The target is a macro domain-containing protein from Halobacteria.

Target sequence: MEFTVVRGDIAAQSADALVNAAGTSLRMGSGVAGALRRGGGPELNEAAMAKGPVELGDVAVTDAFDLDADVVIHAAAMPHYGDGQATAESIRDATRNALEAADDRGCESLVVPALGCGVAGFDLEDGARIICETIRTFDPASLREVRFVAYDDDEFDTVSRVATETA

Starting nanobody (VHH), numbered sequentially along the chain: QVQLQESGGGLVQPGGSLRLSCAASGSISSFHKVGWYRQAPGKQREQVATIFRNGFLLYADSVKGRFTISRDNAKNTVYLQMNSLKPEDTAVYYCNARGRGFFDPGASSWGQGTQVTVSS

Predicted structure:
């Protein structure tokens, strides 16, 4: 399975599945979720909320609507907005469950953001390490490609270094 | 290019049933997913039911337990069996198929739609 780090907007990516950096309510607010909501259209957030709430570390799957993907996998690495922070365990579980959900649906490509590492979230370097290790140890049935998408230069530099160190 | 044609819409009383068909001009088994979407006047398009290539099913919560999506690969047709219909199910229903592959990743085809009207 190929694993790469890319810099860009997740809503501009083309893949079988895109992972949303969600909280347990699945309400799409800002950051990654905001970008996906804007790119997917208004019905995406409604579809996501209709599947929530979920337990911390769980995923839910919706249609991708206007995004260039088949599905969005909403990975709840964070508790409900304002209820605390992501943990190492919640990031690991959310990442693993997102990979499994994509693989179970016969997806060949998946795009993953820095789950749980938003504002007031889990440390980016530590979170990226957990995500990279989880991806590299995953035994795929259908997945051939996973892209770790980073929004800006600082995030890209950190995630790229961590991805090399975990190889 | 695959063409999709919906049929089976119509007027029905609440509690009634309809079966929608989505006939494809080519092999339906080559798509990653085929799904039904609906749009009522003045409302956003809503995902209703999707069948994936591997047989996995995805339903909107509003139709779960009442609607059943199925696929007949020999006939290149996807069906939506709609039971216990309600006035809020009134919409134009569209079929969408999404392909994948080297030449056309993310390409999709839409049908023209079929009207379903549920009125008392």
């Amino acid at each position: 399975m190929e694993f790469t780090v890319v810099r860009g907007d997740i809503a501009a990516q083309s893949a079988d599945a895109l992972v949303n950096a969600a909280g347990t309510s699945l309400r799409m607010g800002s950051g990654v979720a905001g970008a996906l909501r804007r790119g997917g259209g208004p019905e995406l957030n409604e579809a996501a909320m209709a599947k929530g709430p979920v337990e911390l570390g769980d995923v839910a799957v919706t249609d991708a609507f206007d995004l260039d993907a088949d599905v969005v996998i909403h990975a709840a690495a964070m508790p409900h907005y304002g209820d605390g922070q992501a943990t190492a365990e919640s990031i690991r579980d959310a990442t693993r469950n997102a990979l499994e959900a994509a693989d179970d649906r016969g997806c060949e490509s998946l795009v993953v953001p820095a789950l749980g590492c938003g504002v007031a979230g889990f440390d980016l370097e530590d979170g990226a390490r957990i995500i990279c290790e989880t991806i590299r140890t995953f035994d795929p049935a259908s997945l051939r490609e996973v892209r770790f998408v980073a929004y800006d230069d600082d995030e890209f530099d950190t995630v790229s270094r961590v991805a090399t160190e975990t190889a | 290019q695959v063409q999709l044609q919906e049929s089976g819409g119509g007027l029905v009383q609440p509690g009634g049933s309809l079966r929608l068909s989505c006939a494809a001009s080519g092999s339906i088994s080559s798509f990653h997913k085929v799904g039904w979407y609906r749009q009522a006047p003045g409302k956003q398009r809503e995902q209703v039911a999707t069948i994936f290539r591997n047989g996995f099913l995805l339903y909107a919560d509003s139709v779960k337990g009442r609607f059943t999506i199925s696929r007949d690969n020999a006939k290149n047709t996807v069906y939506l069996q709609m039971n216990s219909l309600k006035p809020e199910d009134t919409a134009v229903y569209y079929c969408n198929a999404r392909g994948r592959g080297f030449f056309d990743p993310g390409a999709s085809s839409w049908g023209q739609g079929t009207q379903v009207t549920v009125s008392s």

All structures and binding effects here are model predictions, and experiments might show something different.

## Design 1: CDR1 and CDR3

H32→S, F103→L and S108→D together ranked worse than the starting nanobody. Neither version could be placed reliably on the target, so contacts could not explain the difference. The starting sequence remained the running best.

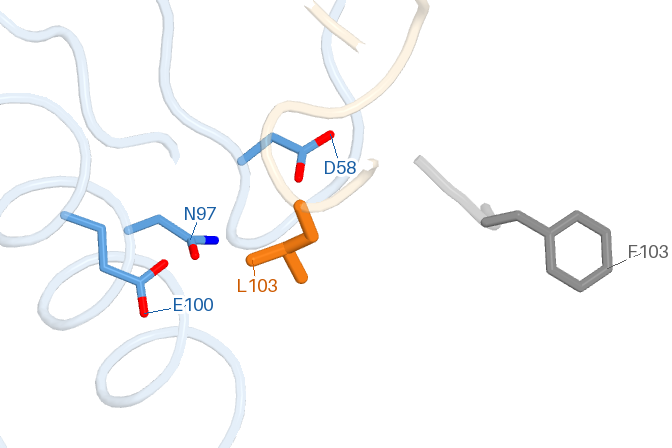
F103→L near target D58, N97 and E100, with the old binder laid onto the new pose (old side chain gray, new one orange, target residues blue). Only one of the repeated predictions is pictured each time, with dashes for its possible hydrogen bonds; a bond that most other predictions lack is treated as absent in the text.

## Design 2: positions 98 and 106

For R98→L with G106→R, the predicted effect was negative. The pair removed a positive charge from one end of CDR3 and added one further along. The binding position was still uncertain, leaving no dependable contacts to interpret, and both edits were dropped.

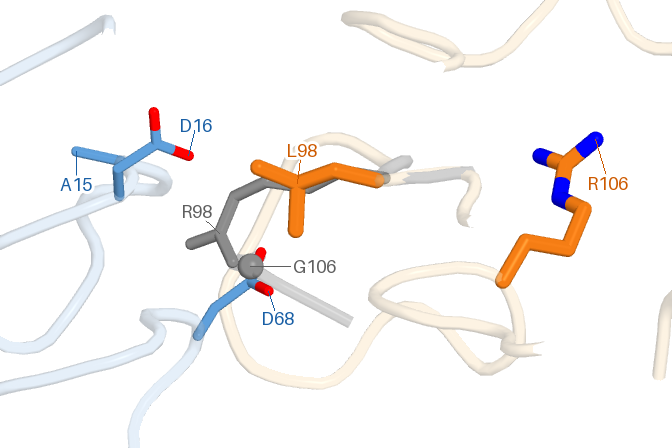
R98→L and G106→R with target A15, D16 and D68, the old binder laid onto the new pose.

## Design 3: lysines in CDR3

R98→K and G106→K were predicted to stabilize the complex. The nanobody now took up a defined position, in which its K98 formed a salt bridge with target D66 and a hydrogen bond to the backbone of target F65. Binder K106 made no lasting contact. Added positive charge plausibly suited this acidic target, although design 2 cautioned against assuming that any basic residue would do. Both lysines entered the running best.

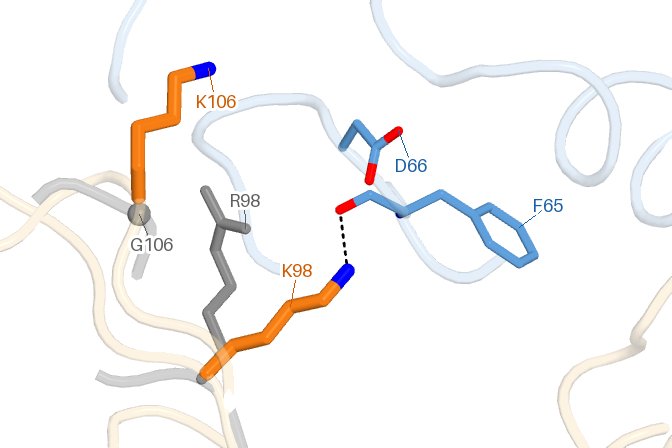
R98→K and G106→K with target F65 and D66, the old binder laid onto the new pose.

## Design 4: polar residues in CDR2

With F52→K, L58→Q and Y59→Q, the modelled interaction got much weaker. Binder F52 had rested against target D70 and binder L58 against target T62 and D63, while Y59 only grazed target K51. Without these three side chains, the model no longer settled on a binding position. Losing so much nonpolar surface at once may have been responsible.

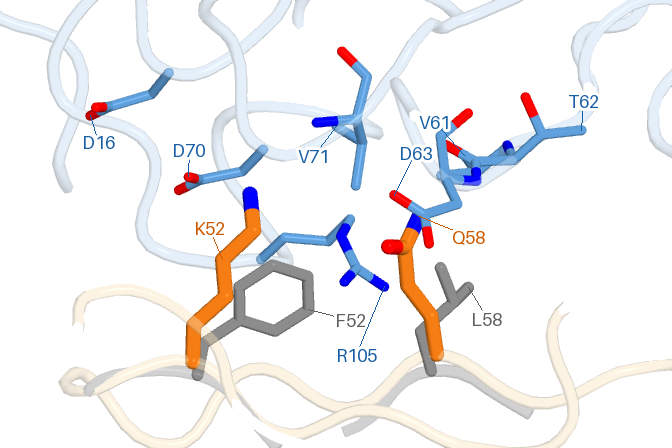
F52→K and L58→Q laid onto the earlier pose, among target residues including T62, D63, D70 and R105.

## Design 5: position 58

L58→E alone ranked far better than the running best. The leucine had lain against target T62 and D63, whereas the glutamate formed a salt bridge with target R105. The whole nanobody shifted as well. Its H32 gained a hydrogen bond to the R105 backbone and contact with target C107, and its K33 met target D70. In exchange, binder Q47 left target D63 and F65, and F52 left D70.

The likely lesson was that even an acidic target can reward a negative charge placed opposite a basic residue. E58 was carried forward.

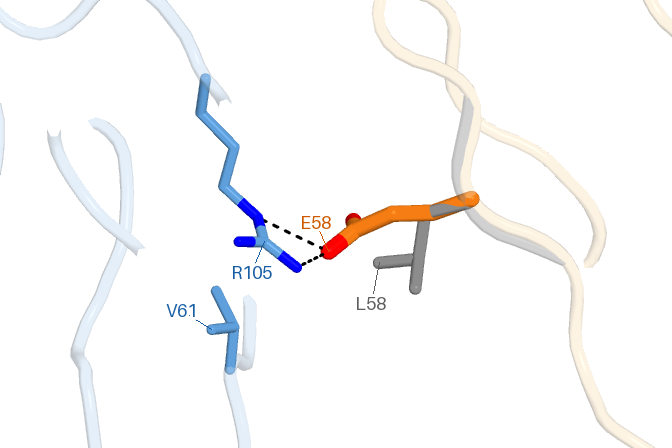
L58→E with target V61 and R105, the old binder laid onto the new pose.

## Design 6: positions 52, 54 and 56

The predicted effect of F52→Y, N54→T and F56→A was strongly negative. In the running best, F52 lay against target V71 and R105, F56 covered target D104 and R105, and N54 hydrogen-bonded to the backbone of target D104. The tyrosine kept only the R105 contact, the threonine lost the hydrogen bond, and the alanine hardly reached the target. New hydrogen bonding from binder K33 to the target D70 backbone evidently did not compensate for this looser CDR2 fit.

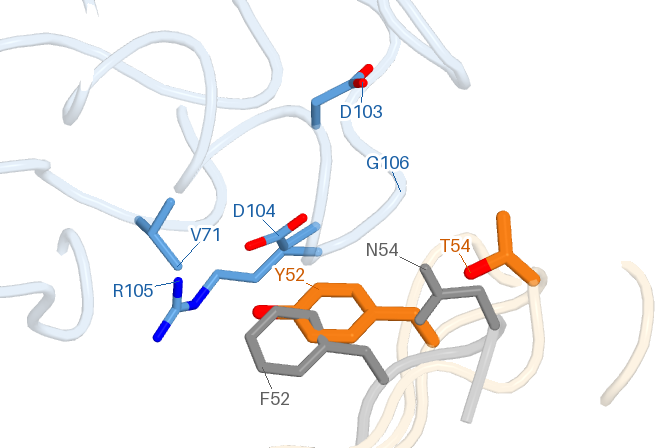
F52→Y and N54→T with target V71, D103, D104, R105 and G106.

## Design 7: positions 33, 101 and 103

K33→L, G101→P and F103→G made the modelled interaction much stronger. Binder K33 had bridged to target D63 and pressed against target D70 and V71; the leucine merely brushed the latter two. Positions 101 and 103 had no persistent contact before or after.

The gains appeared elsewhere in CDR3. R100 settled against target D68, and K106 hydrogen-bonded to the backbones of target F65 and L67, although K98 lost its backbone bonds to target F65 and A69. Proline restricts a backbone and glycine permits unusual turns, so the loop may have found a more suitable shape. No single edit could be credited, and all three joined the running best.

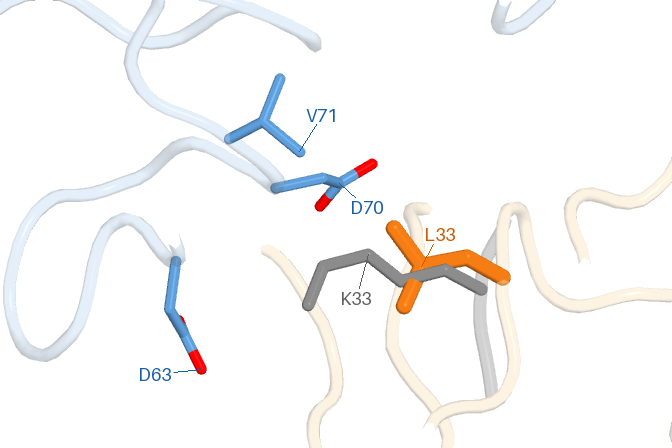
K33→L with target D63, D70 and V71.

## Design 8: neutral residues in CDR3

K98→N, R100→M and P105→N ranked far worse. Binder K98 had formed a salt bridge with target D63, which the shorter, neutral asparagine could not reproduce. R100 had bridged to target D16 and D68 and hydrogen-bonded to the backbones of target A15 and D68; methionine held none of these contacts. Position 105 only skimmed D68 either way. Removing positive charges from this acidic patch was the most plausible cost.

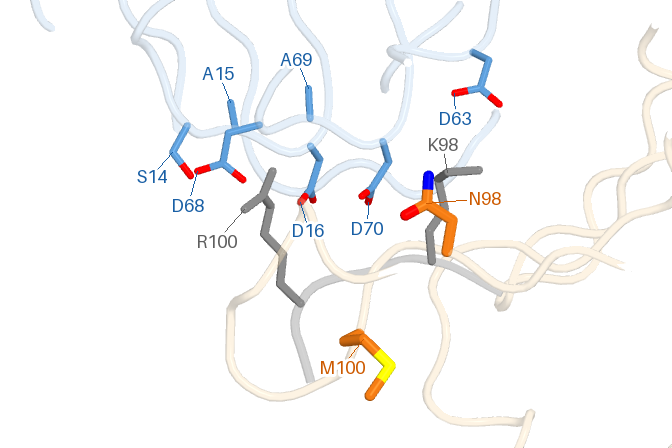
R100→M and K98→N among target residues including A15, D16, D63, D68 and D70.

## Design 9: position 100

R100→K was predicted to destabilize the complex. Despite keeping the charge, lysine lost the arginine's salt bridges and backbone hydrogen bonds and only grazed target D16. Binder K106 also lost its bonds to the backbones of target F65, L67 and A69. This single edit suggested that charge was not enough: arginine's flat guanidinium group can donate hydrogen bonds in several directions, and may have helped hold the rest of CDR3 in place.

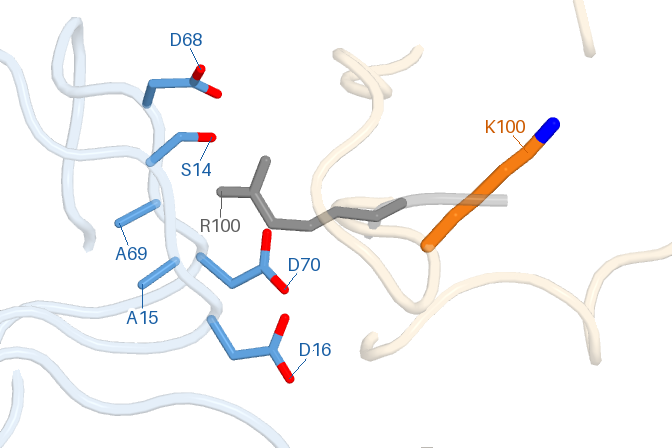
R100→K among target residues including A15, D16 and D68.

## Design 10: positions 33 and 106

The modelled interaction weakened greatly with L33→P and K106→D. Binder K106 had hydrogen-bonded to the backbones of target F65, L67 and A69, whereas aspartate found no stable partner. A lysine amine can donate to backbone carbonyls, which a carboxylate cannot do. P33 sat against target D70, and the nanobody shifted, costing its H32 the contacts with target R105 and C107 and a hydrogen bond to D70. New salt bridges, from binder R53 to target E108 and binder R100 to D70, apparently fell short of repaying these losses.

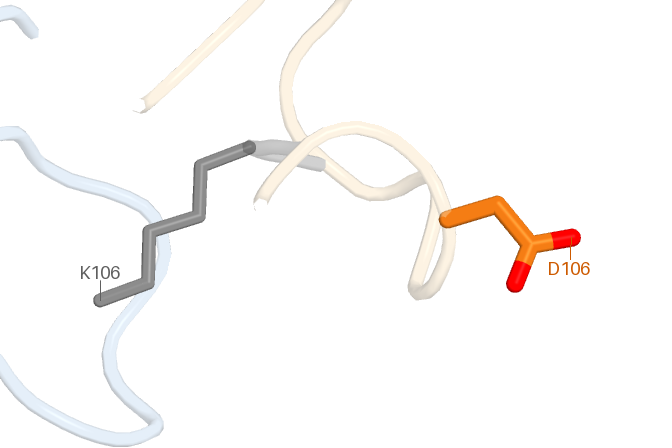
K106→D, with the old binder laid onto the new pose and no target residue close enough to be drawn.

## Design 11: position 54

N54→S left the predicted interaction essentially unchanged. Serine kept the hydrogen bond to the backbone of target D104 and added contact with target R105. Binder R53 also gained contacts, including a salt bridge with target D16, yet these brought no net benefit. Either small polar residue seemed able to fill the role, and the running best kept N54.

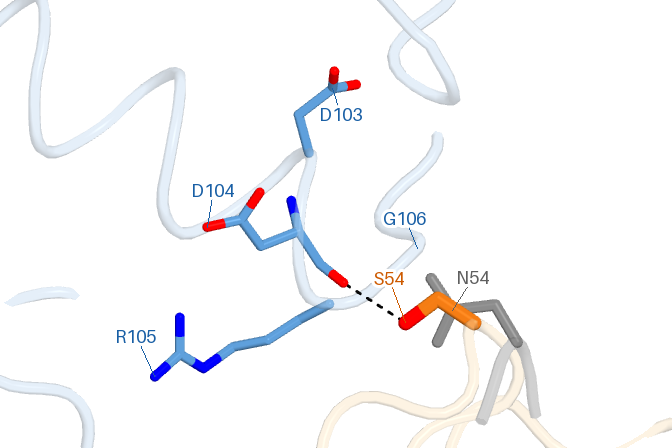
N54→S with target D103, D104, R105 and G106.

## Design 12: positions 32, 33 and 98

H32→N, L33→I and K98→R had a large negative predicted effect. Binder H32 had nestled among target D16, D70 and C107, hydrogen-bonding to D70 and to the target R105 backbone. Asparagine retained only the D70 interactions. R98 preserved the salt bridge with target D63 but lost the lysine's contact with D70, which I33 now leaned on. The histidine ring's wider reach may have been the main loss, though it was not tested separately.

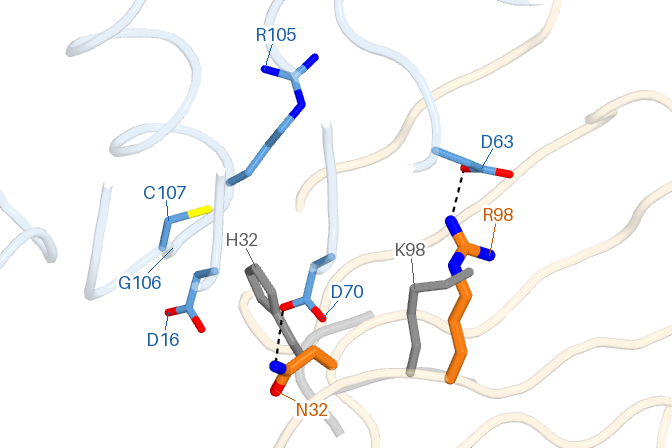
H32→N and K98→R among target residues including D16, D63, D70, R105 and C107.

## Design 13: positions 33, 54 and 56

L33→H, N54→D and F56→N were predicted to destabilize the complex severely. The nanobody could no longer be placed with confidence, so only the old contacts offered clues. Aspartate lacks the side-chain donor that N54 probably offered to the backbone of target D104, and it added negative charge near an acidic stretch. Asparagine at 56 removed the ring that had covered target D104 and R105.

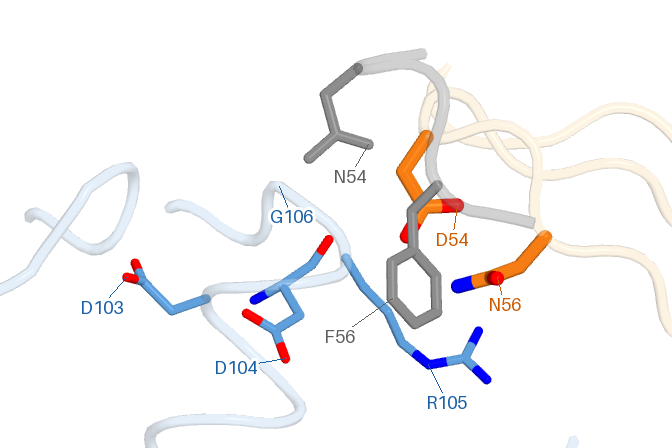
N54→D and F56→N with target D103, D104, R105 and G106.

## Design 14: nonpolar residues at 54 and 56

The pair N54→F and F56→I ranked far worse. F54 lay against target G106 and S142 but gave up the hydrogen bond to target D104, and I56 made only glancing contact with target D104 and R105. In CDR3, R100 lost its packing against target D68, and K106 traded its bonds to target F65 and L67 for one to target A15. A ring at 54 seemed a poor substitute for a ring at 56.

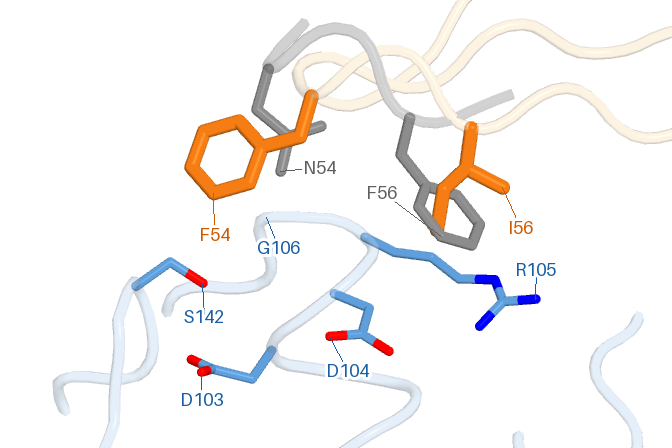
N54→F and F56→I with target D103, D104, R105, G106 and S142.

## Design 15: positions 33 and 52

L33→I with F52→M gave a much weaker modelled interaction. Methionine stayed against target R105 but lost the phenylalanine's contact with target V71, one of the few nonpolar side chains at this site. I33 again pressed on target D70, and binder K106 replaced R100 in packing against target D68. The lost V71 contact echoed design 6, although crowding of D70 by the branched isoleucine could also have contributed.

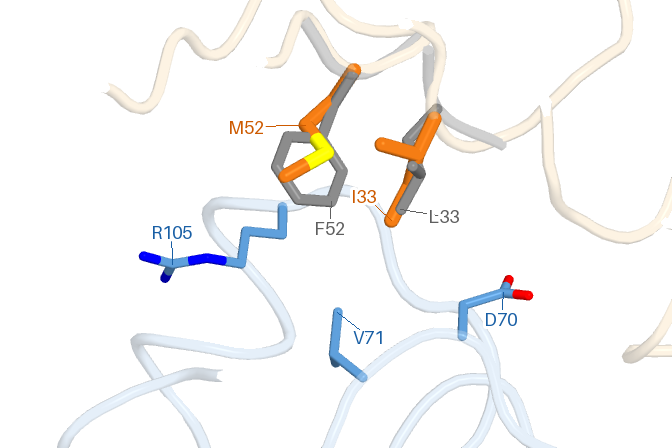
F52→M and L33→I with target D70, V71 and R105.

## Design 16: positions 99 and 104

For G99→L and D104→T, the predicted effect was negative. The binder's D104 had rested on target S14, close to the like-charged target D68. Threonine removed that possible repulsion but scarcely reached S14. L99 lost the glycine's faint contact with target D70, and binder H32 lost its bond to the target R105 backbone. Any electrostatic relief was apparently outweighed by a poorer fit.

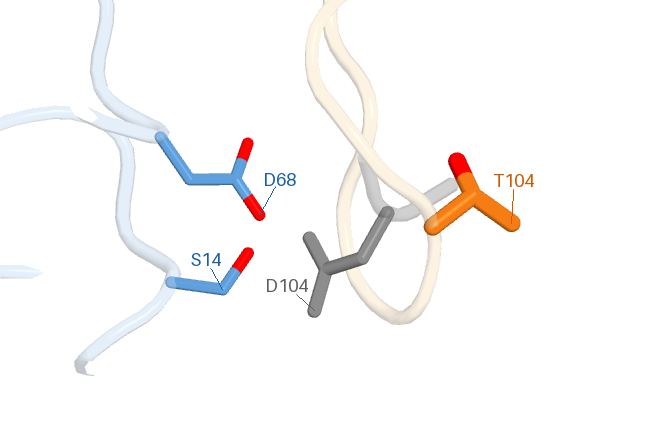
Binder edit D104→T with target S14 and D68.

## Design 17: aliphatic residues in CDR2

F52→L and F56→V ranked far worse, leaving the binding position unresolved. The two binder rings had flanked target R105, with F52 also reaching target V71 and F56 reaching target D104. Both replacements were still hydrophobic, which suggested that the size and flat faces of the rings mattered, perhaps for lying along the arginine.

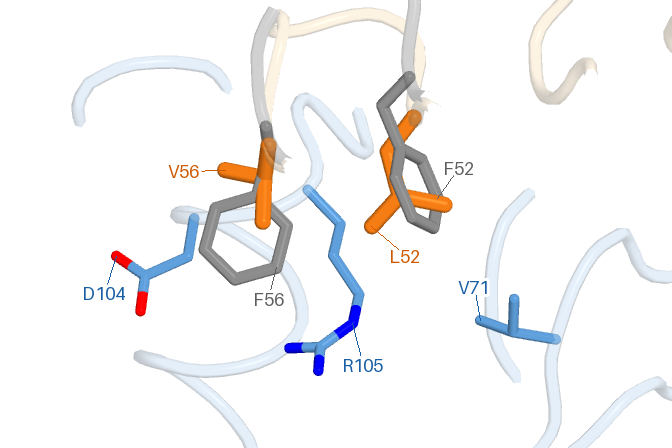
F52→L and F56→V laid onto the earlier pose, with target V71, D104 and R105.

## Design 18: positions 54, 99 and 104

With N54→E, G99→A and D104→N, the modelled interaction got far weaker. Binder E54 lost the hydrogen bond to the backbone of target D104 and only brushed target G106. Binder N104 no longer held contact with target S14, while position 99 still just grazed target D70. R100 lay more closely against target S14, D16 and D70, but this did not rescue the design. As in design 13, an acid at 54 may have been unsuitable.

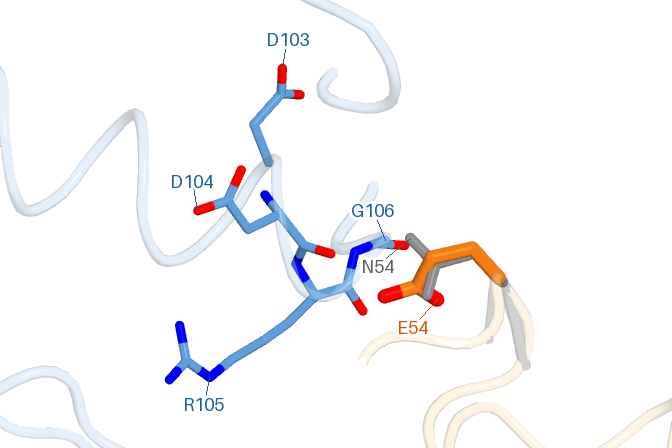
N54→E with target D103, D104, R105 and G106.

## What the predictions favor

Design 7 was the best overall, ranking far better than the start and having a confidently modelled interface. It carried K33→L, L58→E, R98→K, G101→P, F103→G and G106→K.

Final sequence: QVQLQESGGGLVQPGGSLRLSCAASGSISSFHLVGWYRQAPGKQREQVATIFRNGFLEYADSVKGRFTISRDNAKNTVYLQMNSLKPEDTAVYYCNAKGRPFGDPKASSWGQGTQVTVSS

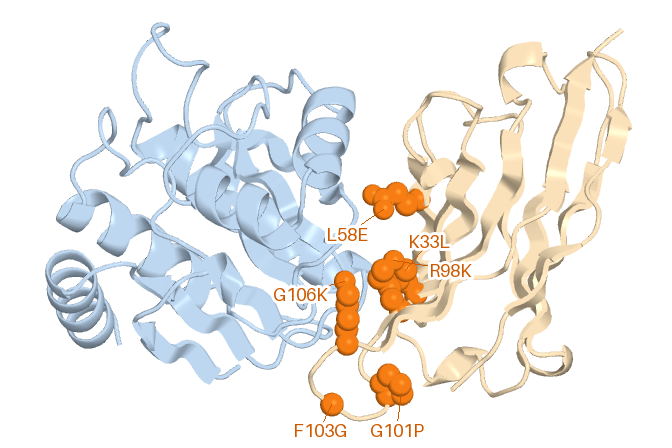
The whole final complex, with the target pale blue, the binder pale orange and the side chains that differ from the start as orange spheres.

The predictions favored a binder that matched charge locally. On the target's acidic loops, CDR3 supplied lysine at 98 for D63, arginine at 100 for D16 and D68, and lysine at 106 for the backbone around F65 to A69. Framework Y37 added a hydrogen bond to D63. Around target R105, the preference was for glutamate at binder position 58, phenylalanines at 52 and 56, and asparagine or serine at 54 to bond with the neighbouring target backbone. Histidine at 32 linked the two regions, beside a leucine at 33 that made only light contact.

The predictions argued against neutralizing or reversing the basic CDR3 residues, replacing the CDR2 rings, and putting acidic or bulky residues at 54. Most of those warnings came from combined edits. The clearest single-edit evidence was for glutamate over leucine at 58 and arginine over lysine at 100, where keeping the charge alone did not preserve the predicted interaction.